Client: The target is the DUF2188 domain-containing protein from Ruthgordonvirinae.

Target sequence: MAKRGERRPWKVSYEWSSGIRGKDAYSSREVAEMHADRIRAAGEGREDSDVVVKVEYQPTKPRNPVA

Starting binder: SKKTVTLTVKDANGNKLTLTFEYDSDEEDDPGNNSTPVTVKNKKGKKLTVFAQLVLKDDGTFELRFYHRGKAKIAKFKSSKEASKALQEFIDSQ

Computed backbone of the complex, before any changes:
Amino acid sequence: MAKRGERRPWKVSYEWSSGIRGKDAYSSREVAEMHADRIRAAGEGREDSDVVVKVEYQPTKPRNPVA
Amino acid sequence: SKKTVTLTVKDANGNKLTLTFEYDSDEEDDPGNNSTPVTVKNKKGKKLTVFAQLVLKDDGTFELRFYHRGKAKIAKFKSSKEASKALQEFIDSQ
């Protein structure tokens, strides 16, 4: 079972050239890397840096630990 | 506990495409899976991939953010139906 804060520790952080940014969380690196690649492909254009995407391991703390 | 929000758009042939966004309220720093690339052929015959992000705001409203090839739009909605309509209009305008 996933421990508290480790359910989805693989974070995909992105920032679009427009200023739109966010982070998604996944339970496995493989899925996170696939998502990152899908975001990069969606931002692919004639210019580099339509989007910057990073995949990082960041254990997450529970939002409501007593629940 | 997980929350799931579903948006629906149609391609040029009227086929329904469903986008699912997932949030987990049990983890304080877990953003869930609130973004997805969407590949669709629009009414103009263009095959495009639009990046869609659905963010649950602190005030209980949803913010839909979508991006395609240098064009971006951010809008607030109270319902998934309104968000679906906004995304459909964005896709069809490209």

All structures and effects on binding here are computed predictions, not measurements.

What do K2->Y and F51->Q do to the binder?

Consultant: They are expected to hurt badly. Binder F51, on strand 4, lies against target Y14, W16 and I39, while K2 has no steady partner. The variant cannot be placed reliably, plausibly because polar glutamine suits that hydrophobic patch poorly, though the two effects are not separated. The starting binder remains the working design.

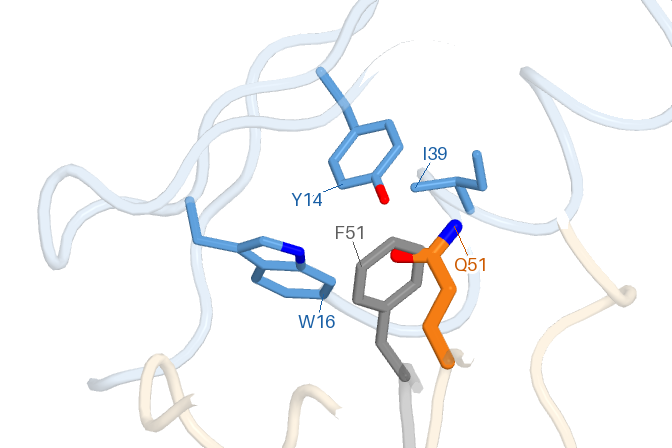
Binder F51->Q, with the old side chain in gray, the new in orange, and target Y14, W16 and I39 in blue. Dashes in these pictures mark polar contacts in a single prediction; the text goes by what most predictions agree on, which may be fewer bonds.

Client: What about E27->D, N33->Q and P37->V?

Consultant: This round is expected to help, and it becomes the working design. In the binder's loop, D27 keeps the salt bridge to target R7 but lets go of P62 and R63. The longer Q33 stays against target Y26 and adds a hydrogen bond to the backbone of A25. On strand 3, V37 keeps proline's contacts with target R38 and I39. No single substitution can take the credit.

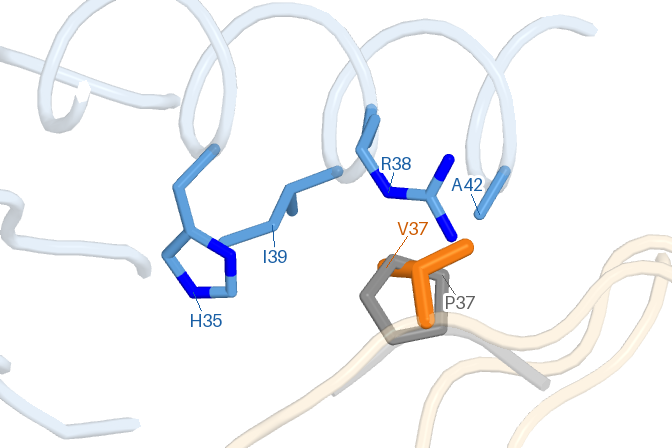
Binder P37->V with target H35, R38, I39 and A42.

Client: And R65->K with R69->E?

Consultant: Little change is expected, so neither is kept. On strand 5, lysine rests against target I20 as arginine does, suggesting that either carbon stem serves. Binder position 69 has no steady partner with either charge.

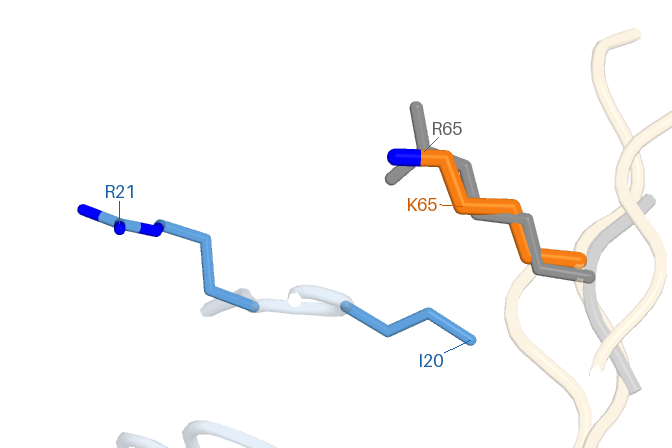
Binder R65->K with target I20 and R21.

Client: How do F51->Y and A72->G fare?

Consultant: The pair is expected to hurt greatly and is dropped. No dependable binding arrangement emerges. Tyrosine may push a hydroxyl into the hydrophobic patch of target Y14, W16 and I39, while glycine may loosen the binder's strand 6, where A72 grazes target S18 and I20.

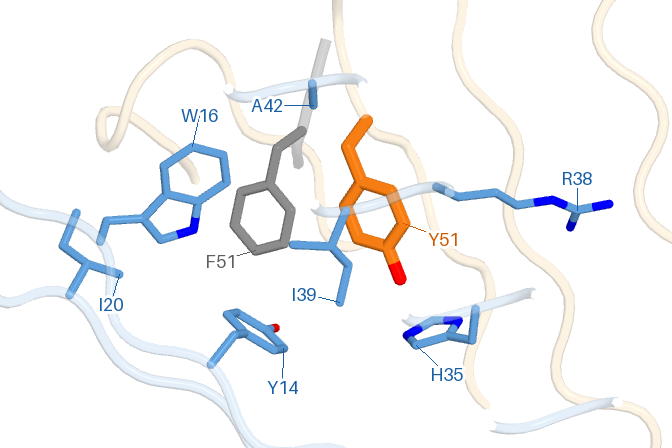
Binder F51->Y with target Y14, W16 and I39.

Client: What happens with D29->E and F51->L?

Consultant: These are also expected to hurt a great deal. Binder L51 still meets target Y14, W16 and I39, but may fill the space less well than an aromatic ring. Loop position 29 trades a backbone hydrogen bond to target K11 for a salt bridge with K61, and binder S35 loses its bond to target H35. The working design stands.

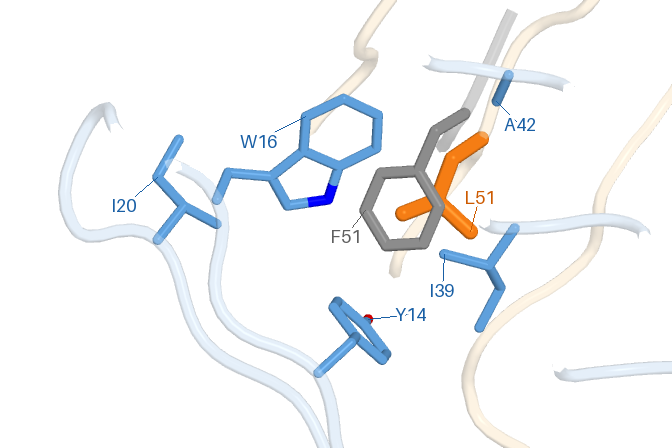
Binder F51->L with target Y14, W16 and I39.

Client: What of F66->D and Y67->M?

Consultant: They are expected to hurt severely, so both are left behind. In the working design, Y67 lies against target W16 and hydrogen-bonds to D50; the variant has no trustworthy placement. Binder F66 only brushes target I20, so aspartate there might instead disturb the binder's own fold around strand 5.

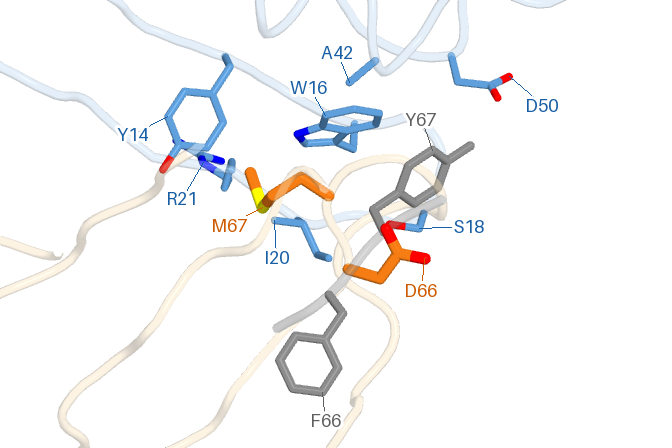
Binder Y67->M and F66->D, overlaid on the earlier design's pose, with target W16, I20 and D50.

Client: And S35->D with G70->N?

Consultant: This round is expected to hurt badly and is discarded. Binder S35, on strand 3, sits against target Y14 and hydrogen-bonds to target D24 and H35, while loop residue G70 skims target D50. Aspartate may repel target D24, but the variant's placement is too uncertain to confirm that.

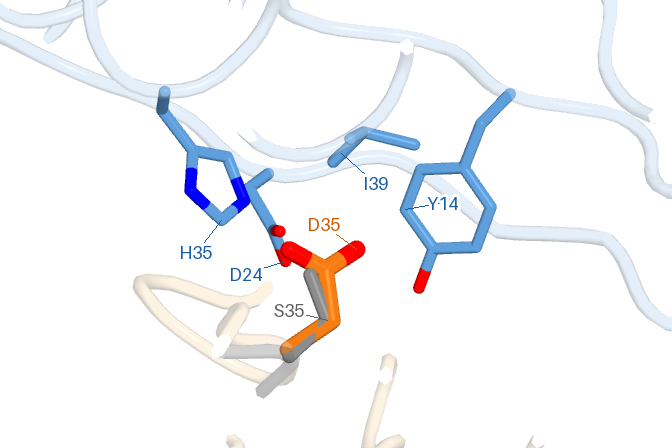
Binder S35->D, overlaid on the earlier design's pose, with target Y14, D24 and H35.

Client: What do E22->R and P31->Y do?

Consultant: They are expected to help, and both enter the working design. Loop residue Y31 keeps proline's contacts with target K11 and K23, gives up those with D24 and A25, and adds a backbone hydrogen bond to R8. Its ring may suit the long lysine stems. On strand 2, R22 loses the salt bridge to target R8, but the binder's own D24 takes it over.

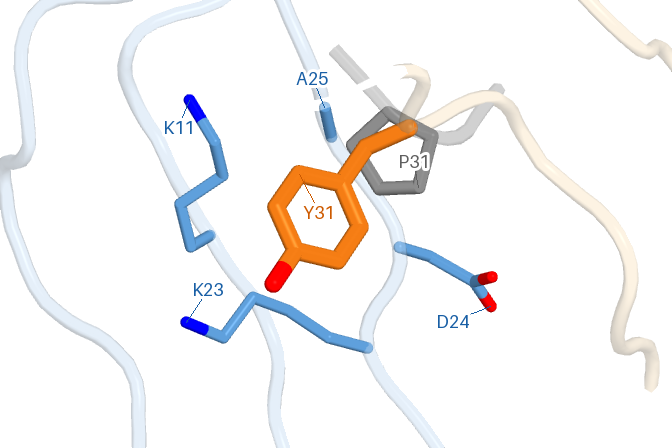
Binder P31->Y with target K11, K23, D24 and A25.

Client: How about V37->L and R65->H?

Consultant: Together they are expected to hurt, and neither stays. L37 retains the contacts with target R38 and I39, and H65 still meets target I20. However, binder T49 loses touch with target A42, perhaps because the bulkier leucine holds the surfaces apart.

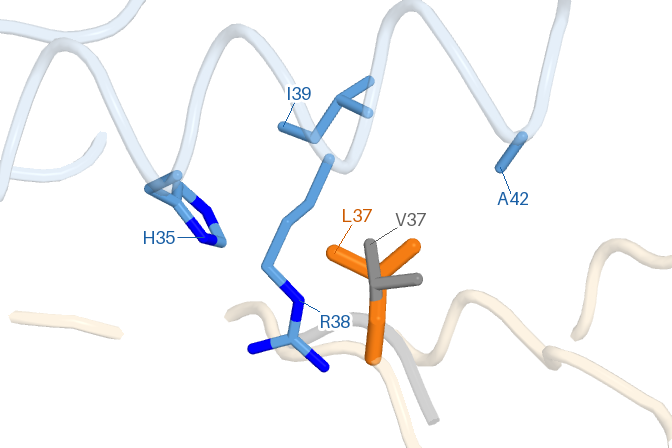
Binder V37->L with target R38, I39 and A42.

Client: What about D26->T, Q33->L and Y67->L?

Consultant: The trio is expected to hurt and is set aside. Each position loses a hydrogen bond: 26 to target R63, 33 to target A25, and 67 to target D50. The leucines still find surfaces, L33 on target D24 and Y26 and L67 on target W16 and I20, but these apparently do not compensate.

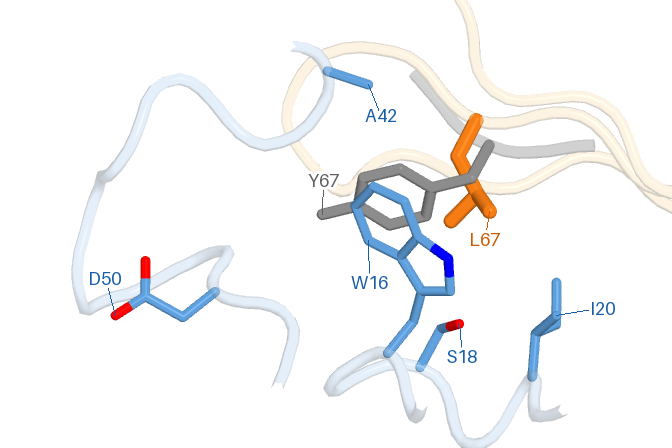
Binder Y67->L with target W16, I20 and D50.

Client: And E28->N, V37->S and I74->L?

Consultant: These are expected to hurt greatly, so the working design is unchanged. There, E28 contacts target K61, V37 lies against target R38 and I39, and I74 meets target I20. The variant yields no reliable complex. Small, polar serine may cover valine's site poorly, though the other substitutions could contribute.

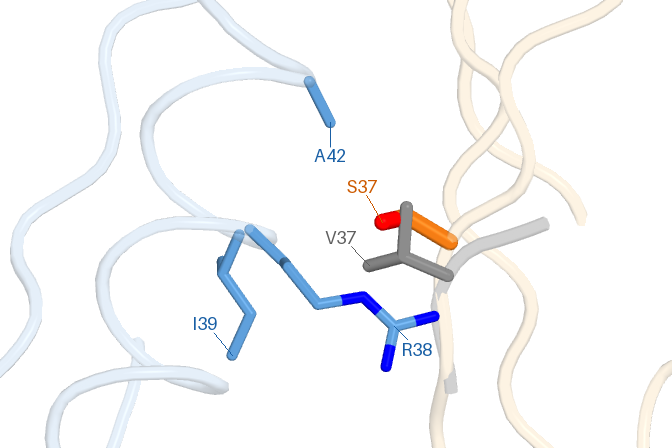
Binder V37->S with target R38, I39 and A42.

Client: What comes of D30->Q, Y31->F and V37->H?

Consultant: They too are expected to hurt severely and are dropped. The binder finds no convincing position. Histidine may be too large and polar for valine's place beside target I39. Binder D30 only grazes target R63 beforehand, and F31 retains a ring like the one meeting target K11 and K23, but neither substitution is ruled out.

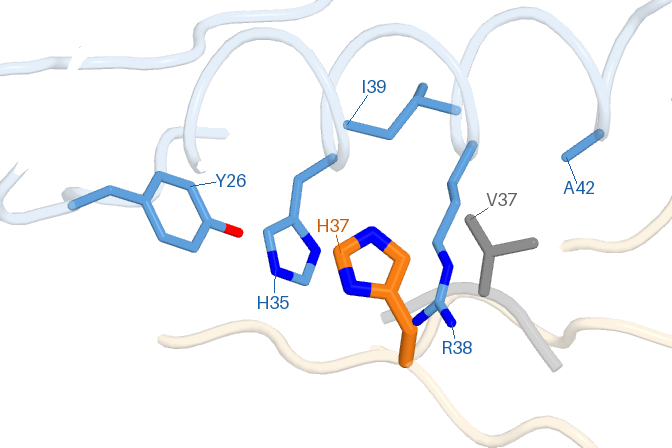
Binder V37->H with target H35, R38 and I39.

Client: How do T36->A and Y67->N fare?

Consultant: This pair is expected to help and is carried forward. Binder N67 stays against target W16 and hydrogen-bonds to S18 instead of D50, while position 36 hardly reaches target H35 either way. Binder N34 gains a hydrogen bond to target Y14, and binder T49 and A72 settle against target A41 and I20, respectively. The smaller side chains may allow a closer fit.

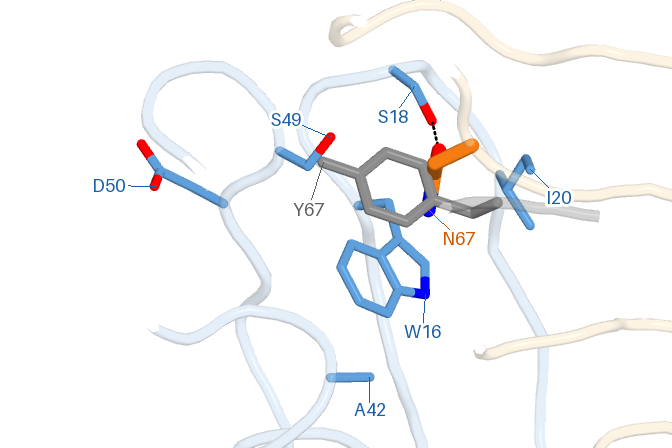
Binder Y67->N with target W16, S18 and D50.

Client: What about K2->Q and L48->K?

Consultant: They are expected to hurt, so neither is adopted. K2, on strand 1, now forms a salt bridge with target E6, which neutral glutamine loses. K48, on strand 4, brings a possibly unwelcome positive charge near target R46, and binder T49 slips off target A41.

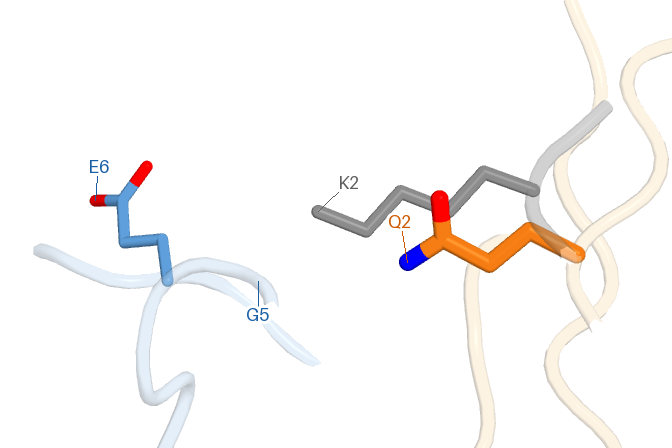
Binder K2->Q with target G5 and E6.

Client: And D30->L with N67->H?

Consultant: This round is expected to hurt and is not kept. H67 preserves the contacts with target W16 and S18 and even adds D48 and S49. But L30 loses the hydrogen bond to target T60, binder D24 parts from target R8, and binder R65 leaves target I20. Those losses may outweigh the gains.

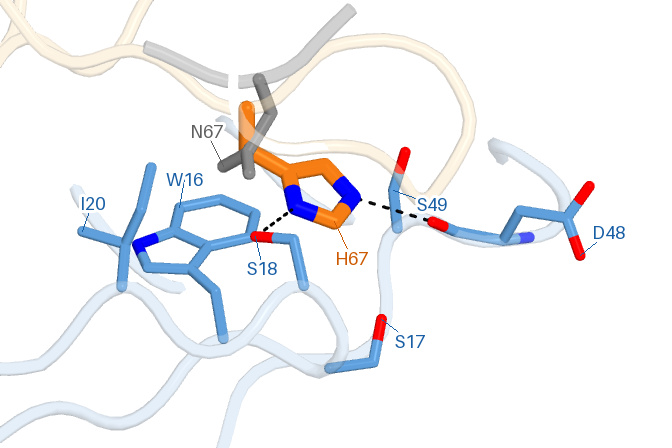
Binder N67->H with target W16, S18, D48 and S49.

Client: What do K2->L and Y31->E do?

Consultant: Predicted binding stays about level, and the working design stands. E31 swaps tyrosine's ring contacts for salt bridges with target R8 and K11 and a hydrogen bond to T60. Meanwhile, the bridges from binder K2 to target E6 and from binder D24 to target R8 disappear, so the effects may cancel.

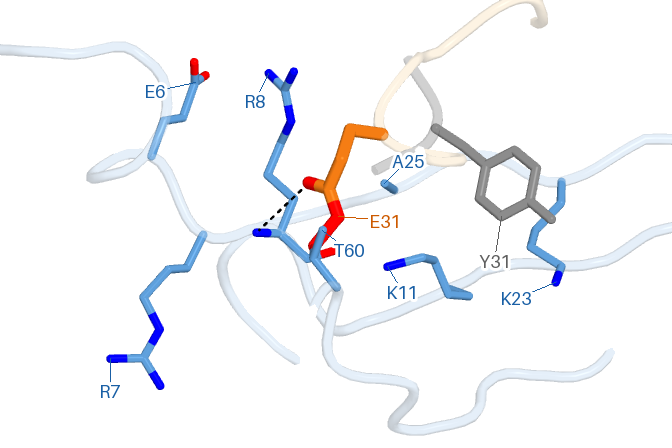
Binder Y31->E with target R8, K11, K23 and T60.

Client: How about D24->N and A72->S?

Consultant: They are expected to hurt, and both are dropped. Neutral N24 cannot keep the salt bridge to target R8, and the more polar S72 only skims target S18 and I20, where alanine sits snugly. Either loss could matter.

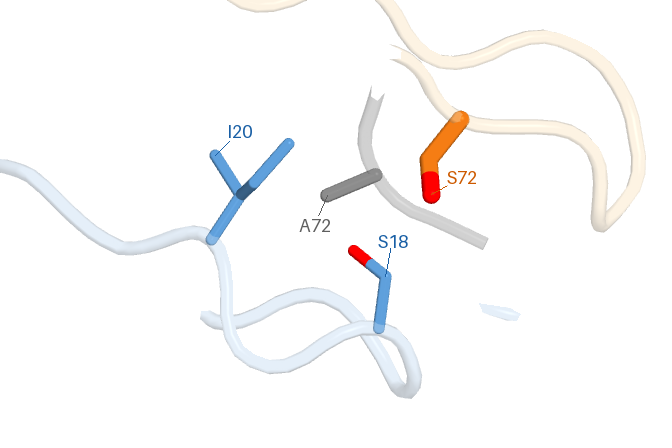
Binder A72->S with target S18 and I20.

Client: Which design comes out best overall?

Consultant: The one carrying E22->R, E27->D, P31->Y, N33->Q, T36->A, P37->V and Y67->N. It is predicted to bind far better than the start, with a confidently modelled interface.

Final binder: SKKTVTLTVKDANGNKLTLTFRYDSDDEDDYGQNSAVVTVKNKKGKKLTVFAQLVLKDDGTFELRFNHRGKAKIAKFKSSKEASKALQEFIDSQ

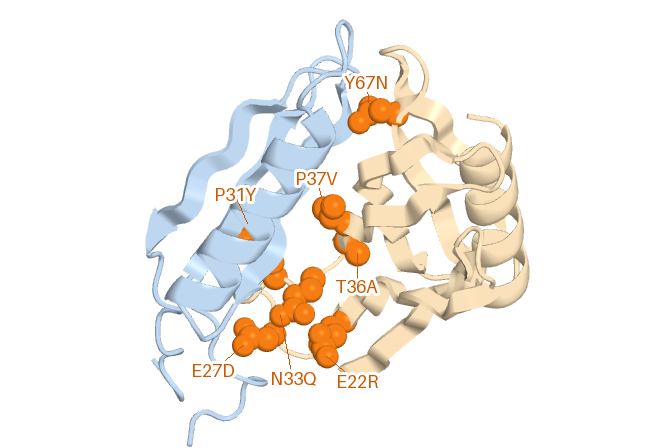
The final complex, with the target pale blue, the binder pale orange, and side chains that differ from the start as orange spheres.

Client: What does this target want from a binder?

Consultant: The predictions favor a closely fitted hydrophobic centre: phenylalanine at binder position 51 against target Y14, W16, I20 and I39, and compact valine at 37 against target R38 and I39. Small T49 and A72 flank it, with a long side chain at 65 over target I20.

Around that centre, they favor neutral hydrogen-bonding residues: S35 for target D24 and H35, Q33 for target A25, N34 and Q53 for target Y14, and N67 for target S18. Charges pair up at the edge, binder D24 with target R8 and binder K2 with target E6. At position 31, tyrosine suits the target's lysines, and glutamate may also serve.

They argue against replacing F51, putting a larger or polar residue at 37, placing an acid at 35 or 66, and removing the loop's hydrogen bonds. Since every round combines substitutions, each of these preferences remains an inference.